Redesigning a nanobody against a HicA family toxin

The starting design is a nanobody that sits against the beta strands of a type II toxin-antitoxin system HicA family toxin from a Deltaproteobacteria bacterium. All structures and binding outcomes here come from a structure prediction model, and none has been measured in the lab. Residues are numbered sequentially along each chain, not by an antibody scheme.

Target sequence: MCVQRASGNQWKEAVRAFEKAGFRILRRKGSHCLLYKEGGALLIIPVHCAELKIGLLKKEIKKAGLTVEQFKKLL

Starting nanobody: EVQLVESGGGLVQPGGSLRLSCAASGSLDIIIREAWYRQAPGKGRELVAGIDRLGSIKYADSVKGRFTISRDNAKNTLYLQMNSLRPEDTAVYYCAFRIFDFSTLRSGLYWGQGTLVTVSS

The predicted pose of the binder on its target:
């Protein structure tokens, strides 16, 4: 779930990082963006949040087959 | 309430051809992957061919060059063209769809009831 904050670009940065890892946006609907990579996991990113919860982000990073360090290099 | 209905199975001689169809209906929000599986008597269910939302296609080694998966998105129908059929292709063939539902934020795997293919002289 999302945490309300003053700055709202974390989900966009995360989506961009996952795109660099080979994921594509399949659809954005309501408060969620669905990403998919051929042969890979399906990622679900909240899109109306100022801030992504760290636990949620770590879960999606793991589903993407990345370490947190690998993900940080894509930011 | 996803329903998958296979058709096109039957008895055919070795070297023959069959075309299987899988018509999908119901709540088809986002189809992530569509696939054919088969199960021969006394064996587990195995992947035959799959195609994902991005158009990537995968075949089992045993059917490459003989089977072709395709889909008609307007009709929500998945096909399997089976050529040069062999007795070892005898099985019940199932279609399977992985579908993501934005209302639940979950994906699920849905199966048809199967269609029997018998390859025998």
């Amino acid at each position: 779930m999302c945490v309300q904050r003053a700055s709202g670009n974390q989900w966009k940065e995360a989506v961009r990082a996952f795109e660099k890892a080979g994921f594509r946006i399949l659809r954005r609907k309501g408060s969620h963006c669905l990403l998919y990579k051929e042969g890979g996991a399906l990622l679900i990113i909240p899109v109306h949040c100022a801030e992504l919860k760290i636990g949620l982000l770590k879960k999606e990073i793991k589903k993407a087959g990345l370490t947190v360090e690998q993900f940080k290099k894509l930011l | 309430e996803v329903q998958l209905v296979e058709s096109g199975g039957g008895l055919v001689q070795p070297g023959g051809s069959l075309r299987l169809s899988c018509a999908a209906s119901g709540s088809l929000d986002i189809i992530i992957r569509e696939a054919w599986y088969r199960q021969a008597p006394g064996k587990g269910r195995e992947l035959v061919a799959g195609i994902d939302r991005l158009g990537s296609i995968k075949y089992a080694d045993s059917v490459k060059g003989r089977f072709t998966i395709s889909r008609d998105n307007a009709k929500n129908t998945l096909y399997l063209q089976m050529n040069s059929l062999r007795p070892e292709d005898t099985a019940v063939y199932y279609c399977a769809f992985r579908i993501f539902d934005f209302s639940t934020l979950r994906s699920g795997l849905y199966w048809g009831q199967g269609t029997l293919v018998t390859v025998s002289s």

All three binding loops reach the toxin. In CDR1, Asp29 forms a salt bridge with the target's Arg27, while Ile30 and Ile32 cover a largely nonpolar patch around its Leu34, Tyr36 and Leu42. In CDR2, Asp52 and Ser56 hydrogen bond to the target's Tyr36 and Glu38, with Arg53 and Leu54 also touching the strands. CDR3 lays Phe100, Phe102 and Leu105 across the neighbouring surface. Each round makes one or more swaps in the running best, at first this nanobody, and is judged against it.

Round 1 combines Arg53Tyr and Phe102Tyr, and the variant is predicted to bind far worse. Arg53 rests on the target's Leu26, near the like charge of its Arg27, and Phe102 lies against its Arg27, Lys29, His32 and Leu34. The swaps remove a charge and add a hydroxyl to that ring. The model cannot place the variant reliably, and either swap could be responsible.

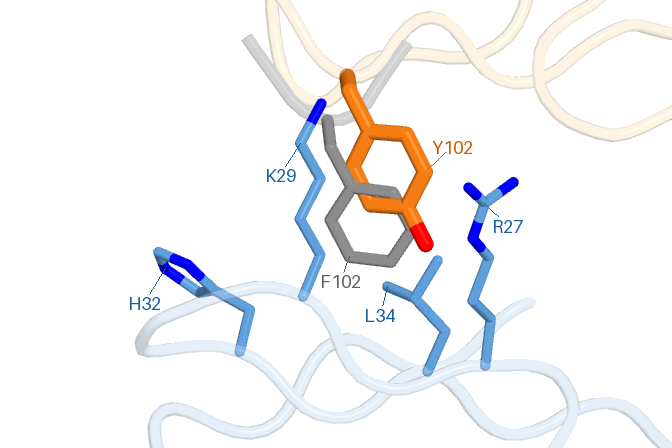
Phe102Tyr beside the target's Arg27, Lys29, His32 and Leu34, with the old side chain gray, the new one orange and target residues blue. These views use one predicted model apiece and draw its polar contacts as dashes; the description keeps to bonds found in a majority of the models.

Round 2 tries Ile32Glu, which is expected to hurt badly. Isoleucine covers the target's Tyr36 and Leu42, whereas the glutamate variant has no dependable placement. A carboxylate pressed against this greasy patch would probably give up its water without finding a partner.

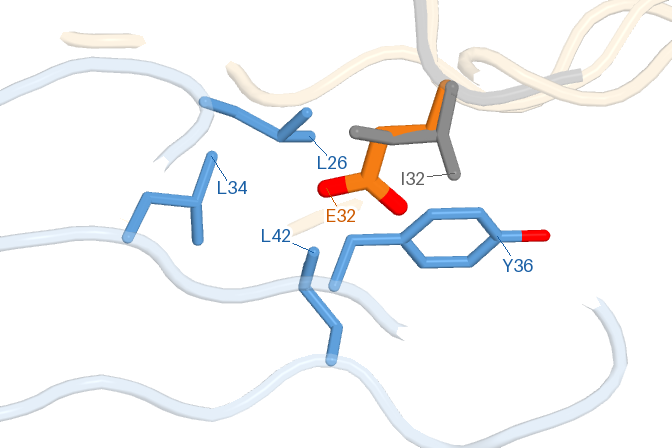
Ile32Glu, overlaid on the earlier pose, near the target's Leu26, Leu34, Tyr36 and Leu42.

With Asp29Glu, Leu54Trp and Ser56Phe in round 3, binding is much less likely, by the model. The swaps lengthen the acid paired with the target's Arg27, enlarge the residue on its Arg24 and Tyr36, and remove the hydroxyl beside its Glu38. Crowding is plausible, but no clear complex emerges to confirm it.

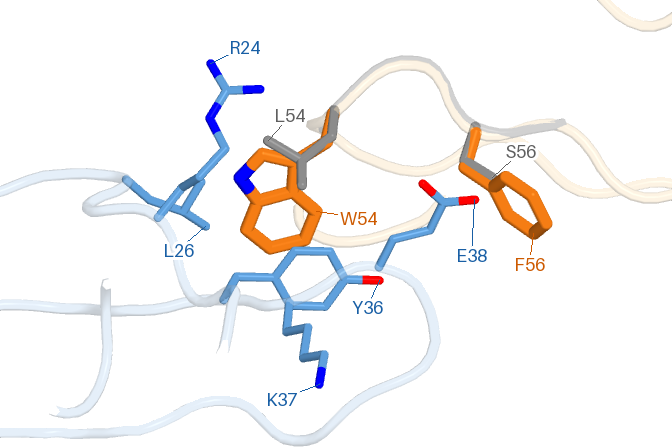
Leu54Trp and Ser56Phe, overlaid on the earlier pose, near the target's Arg24, Tyr36 and Glu38.

Round 4 pairs Arg53Glu with Leu105Ala, and predicted binding is far worse. Reversing the charge near the target's Arg27 sounds attractive, but it also puts an acid by its Leu26, while alanine removes most of the side chain touching its His32. The docking becomes uncertain, and the two effects cannot be separated.

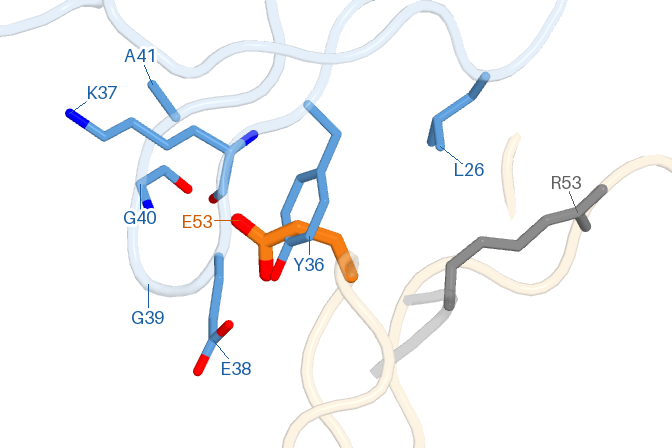
Arg53Glu, overlaid on the earlier pose, with the target's Leu26, Tyr36 and Glu38.

Phe100Gln and Leu105Ser, in round 5, are together expected to hurt a great deal. Phe100 covers the target's Leu34, Leu42 and Ile44, close to where Leu105 meets its His32. Making both polar probably strips CDR3 of much of its hydrophobic contact, and the model settles on no arrangement.

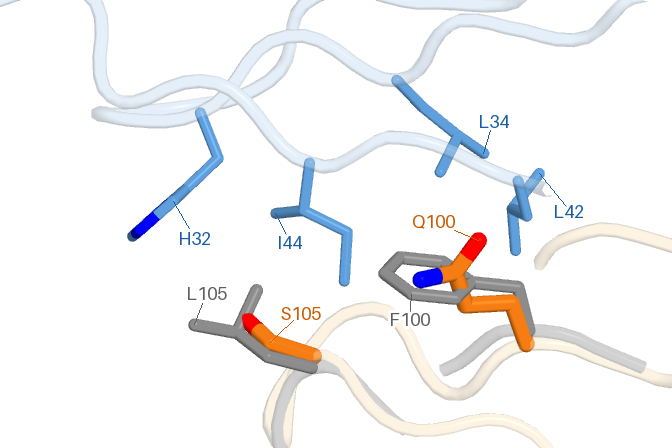
Phe100Gln and Leu105Ser, overlaid on the earlier pose, by the target's His32, Leu34, Leu42 and Ile44.

Round 6 makes only Leu105Ile, which is predicted to bind worse. Isoleucine is as large and greasy as leucine but branches nearer the backbone. Even this leaves the placement in doubt, suggesting that shape matters, either against the target's His32 or within CDR3 itself.

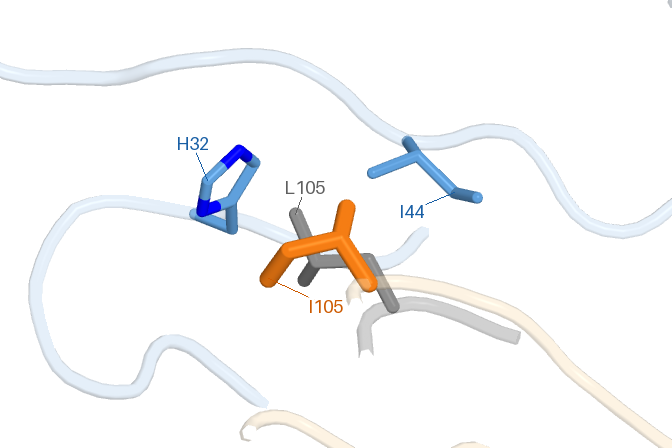
Leu105Ile next to the target's His32 and Ile44.

In round 7, Leu54Tyr with Leu105Lys makes the nanobody far less likely to bind, by the model. One swap brings a hydroxyl-bearing ring to the target's Arg24 and Tyr36, and the other a positive charge to its His32. Lysine may suit this already basic face poorly, though there is no trustworthy structure to check.

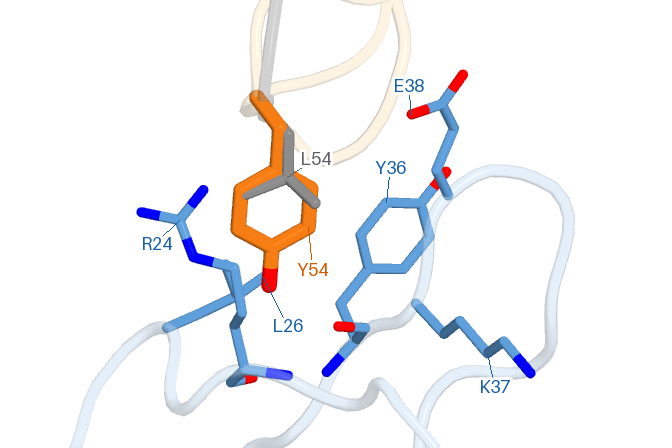
Leu54Tyr, overlaid on the earlier pose, near the target's Arg24, Leu26 and Tyr36.

Round 8 brings Ser56Arg, Phe102Val and Leu105Asn, a set expected to hurt severely. Arginine could in principle pair with the target's Glu38, but the other swaps take away the ring and the leucine that flank its His32. With the binding mode unresolved, any benefit from the arginine stays hidden.

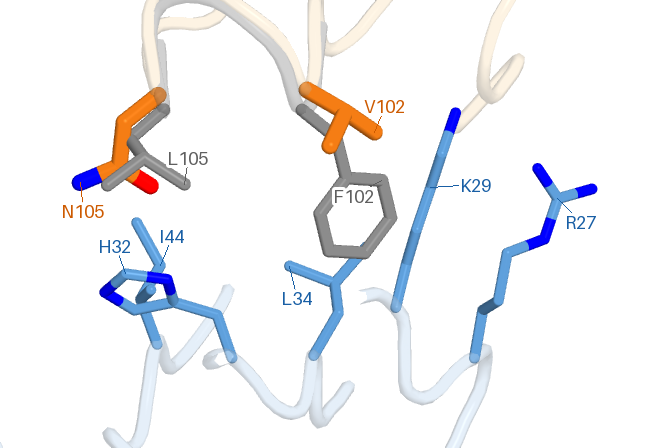
Phe102Val and Leu105Asn, overlaid on the earlier pose, by the target's Arg27, Lys29, His32 and Leu34.

Ser56Ile and Phe100Tyr make up round 9, and the pair is predicted to bind much worse. Isoleucine cannot make serine's hydrogen bond to the target's Glu38, and tyrosine brings a hydroxyl to its nonpolar Leu34, Leu42 and Ile44. Either mismatch might explain why the model loses its hold on the complex.

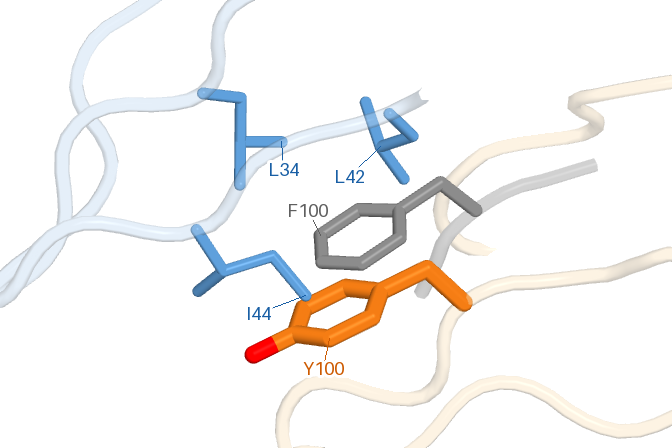
Phe100Tyr beside the target's Leu34, Leu42 and Ile44.

Round 10 introduces Arg98Lys and Leu105Pro, and the modelled chance of binding falls sharply. Arg98, at the base of CDR3, has no lasting contact with the target here. Proline removes the leucine from the target's His32 and restricts the backbone, so a distorted loop is one possible reason for the uncertain docking.

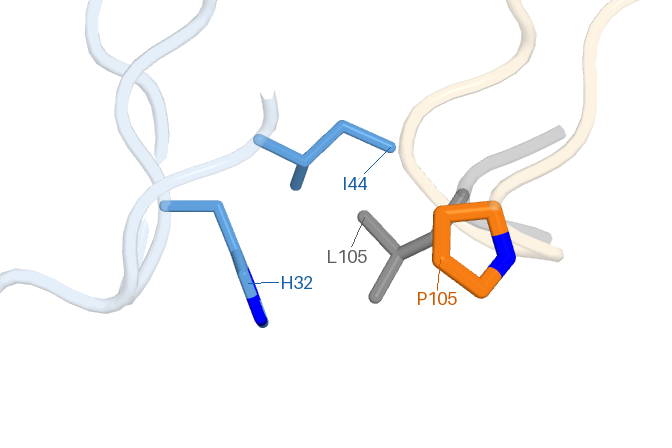
Leu105Pro, overlaid on the earlier pose, near the target's His32 and Ile44.

Round 11 joins Leu54Tyr to Phe102His, again with far worse predicted binding and no firm placement. Histidine offers a smaller, more polar ring to the target's Leu34 and its basic neighbours. Tyr54 has appeared only alongside other swaps, so its own effect is unknown.

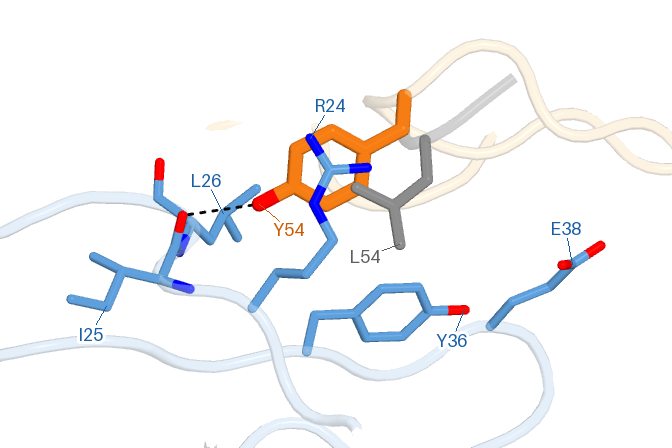
Leu54Tyr with the target's Arg24, Leu26, Tyr36 and Glu38.

Phe100Asn stands alone in round 12 and is expected to hurt heavily. A short amide cannot cover the target's Leu34, Leu42 and Ile44 as the ring does, and no convincing complex forms. This isolates position 100 and suggests that it needs a large hydrophobic side chain.

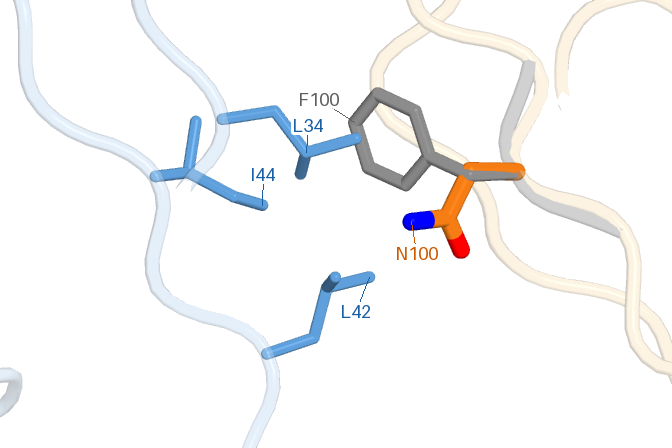
Phe100Asn, overlaid on the earlier pose, facing the target's Leu34, Leu42 and Ile44.

Round 13 tests Ser56Thr, and predicted binding is about the same. Threonine still touches the target's Glu38 but loses serine's hydrogen bond, which therefore seems dispensable. The starting design remains the running best.

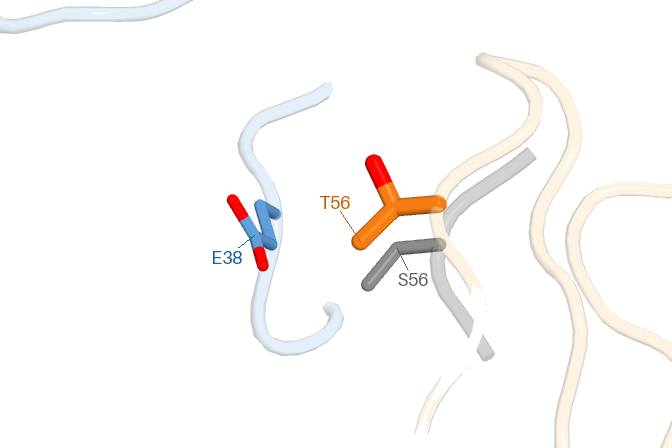
Ser56Thr beside the target's Glu38.

In round 14, Phe102Tyr by itself is predicted to bind far worse. A single added hydroxyl unsettles the modelled complex, perhaps because the site formed by the target's Arg27, Lys29, His32 and Leu34 has no room for it. This swap could account for round 1, leaving the effect of Arg53Tyr open.

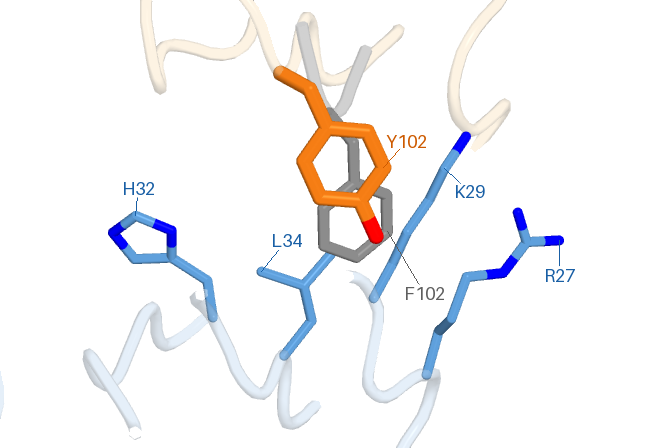
Phe102Tyr among the target's Arg27, Lys29, His32 and Leu34.

Round 15 makes Arg53Trp, and the nanobody is much less likely to bind, by the model. The repulsion from the target's Arg27 should be gone, yet no stable placement results. Tryptophan's double ring may be too broad for the space by its Leu26.

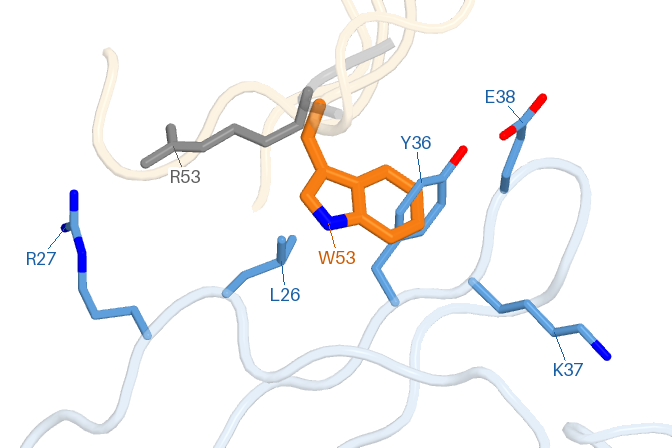
Arg53Trp, overlaid on the earlier pose, near the target's Leu26, Arg27 and Tyr36.

Round 16 turns to Arg33Glu, which is predicted to bind better. This CDR1 arginine makes no persistent target contact, but glutamate leans against the target's Tyr36 and hydrogen bonds to it. The binder's Asp29 also gains a salt bridge with the target's Lys29. The new bonds and a better charge match with this basic face probably both contribute. Glu33 is carried into the new running best.

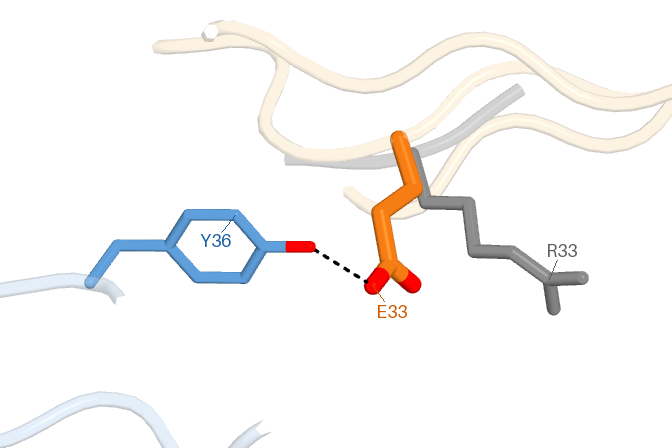
Arg33Glu beside the target's Tyr36.

Round 17 adds Ile32Val, Arg53Tyr and Leu54Phe, which together are expected to help. Val32 keeps the target's Tyr36 and Leu42 and now reaches its Leu26. Tyr53 stays on that leucine without placing a positive charge near the target's Arg27. Phe54 holds the target's Arg24 and Tyr36 and also extends to its Leu26.

Elsewhere, the binder's Arg98 comes to touch the target's Leu42, while Asp29 loses its salt bridge to the target's Arg27 and Asp52 its hydrogen bond to the target's Tyr36. Fuller hydrophobic cover of Leu26 seems to outweigh those losses, though no one swap can take the credit. All three join the running best.

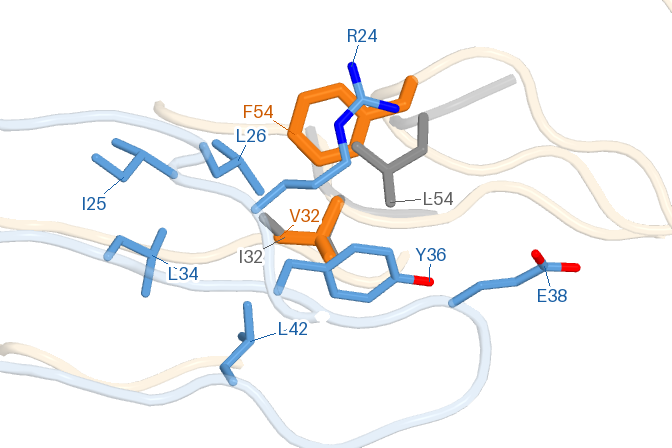
Leu54Phe and Ile32Val around the target's Arg24, Leu26, Tyr36 and Leu42.

Round 18 combines Ile30Val with Glu34Trp, and the result is more likely to bind, by the model. By now Ile30 touches the target's Leu26 and Arg27, and the smaller valine keeps only Arg27. The binder's position 34 has no steady target contact before or after. The contacts do not explain the gain, and both swaps are kept.

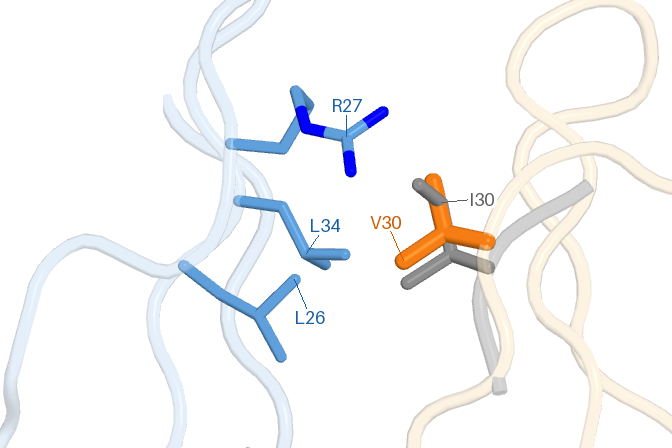
Ile30Val near the target's Leu26, Arg27 and Leu34.

This design is the overall best, carrying Ile30Val, Ile32Val, Arg33Glu, Glu34Trp, Arg53Tyr and Leu54Phe. It is predicted to bind far better than the start, and the model is confident of its interface.

Final nanobody: EVQLVESGGGLVQPGGSLRLSCAASGSLDVIVEWAWYRQAPGKGRELVAGIDYFGSIKYADSVKGRFTISRDNAKNTLYLQMNSLRPEDTAVYYCAFRIFDFSTLRSGLYWGQGTLVTVSS

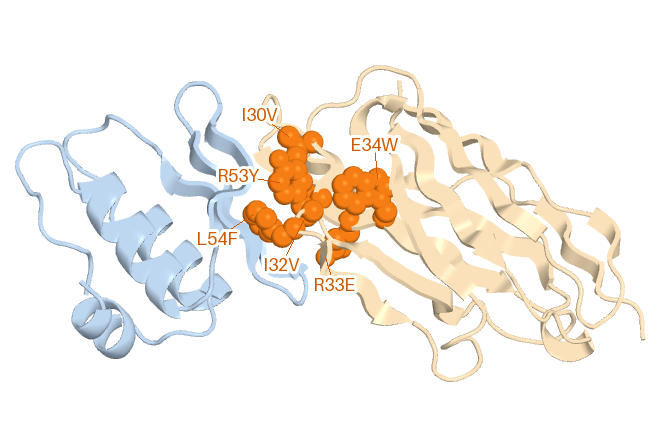
The final complex, with the target pale blue, the binder pale orange and the side chains that differ from the start as orange spheres.

Against this toxin, the predictions favor closely fitted hydrophobic side chains over the strands. In CDR3, that means Phe100 on the target's Leu34 and Ile44, Phe102 among its Arg27, Lys29, His32 and Leu34, and Leu105 by its His32 and Ile44. Around the target's Leu26 and Tyr36, they favor a small nonpolar residue at binder position 32 and single aromatic rings at 53 and 54, supported as a group.

Polar contacts complete the modelled interface. The binder's Glu33 hydrogen bonds to the target's Tyr36, its Asp29 pairs with the target's Lys29, and its Arg98 bonds to the backbone of the target's Gly40. Position 56, beside the target's Glu38, accepts serine or threonine. The clearest things to avoid, by the model, are an acid at binder position 32, tryptophan at 53, a small polar residue at 100, and even such close substitutes as tyrosine at 102 or isoleucine at 105.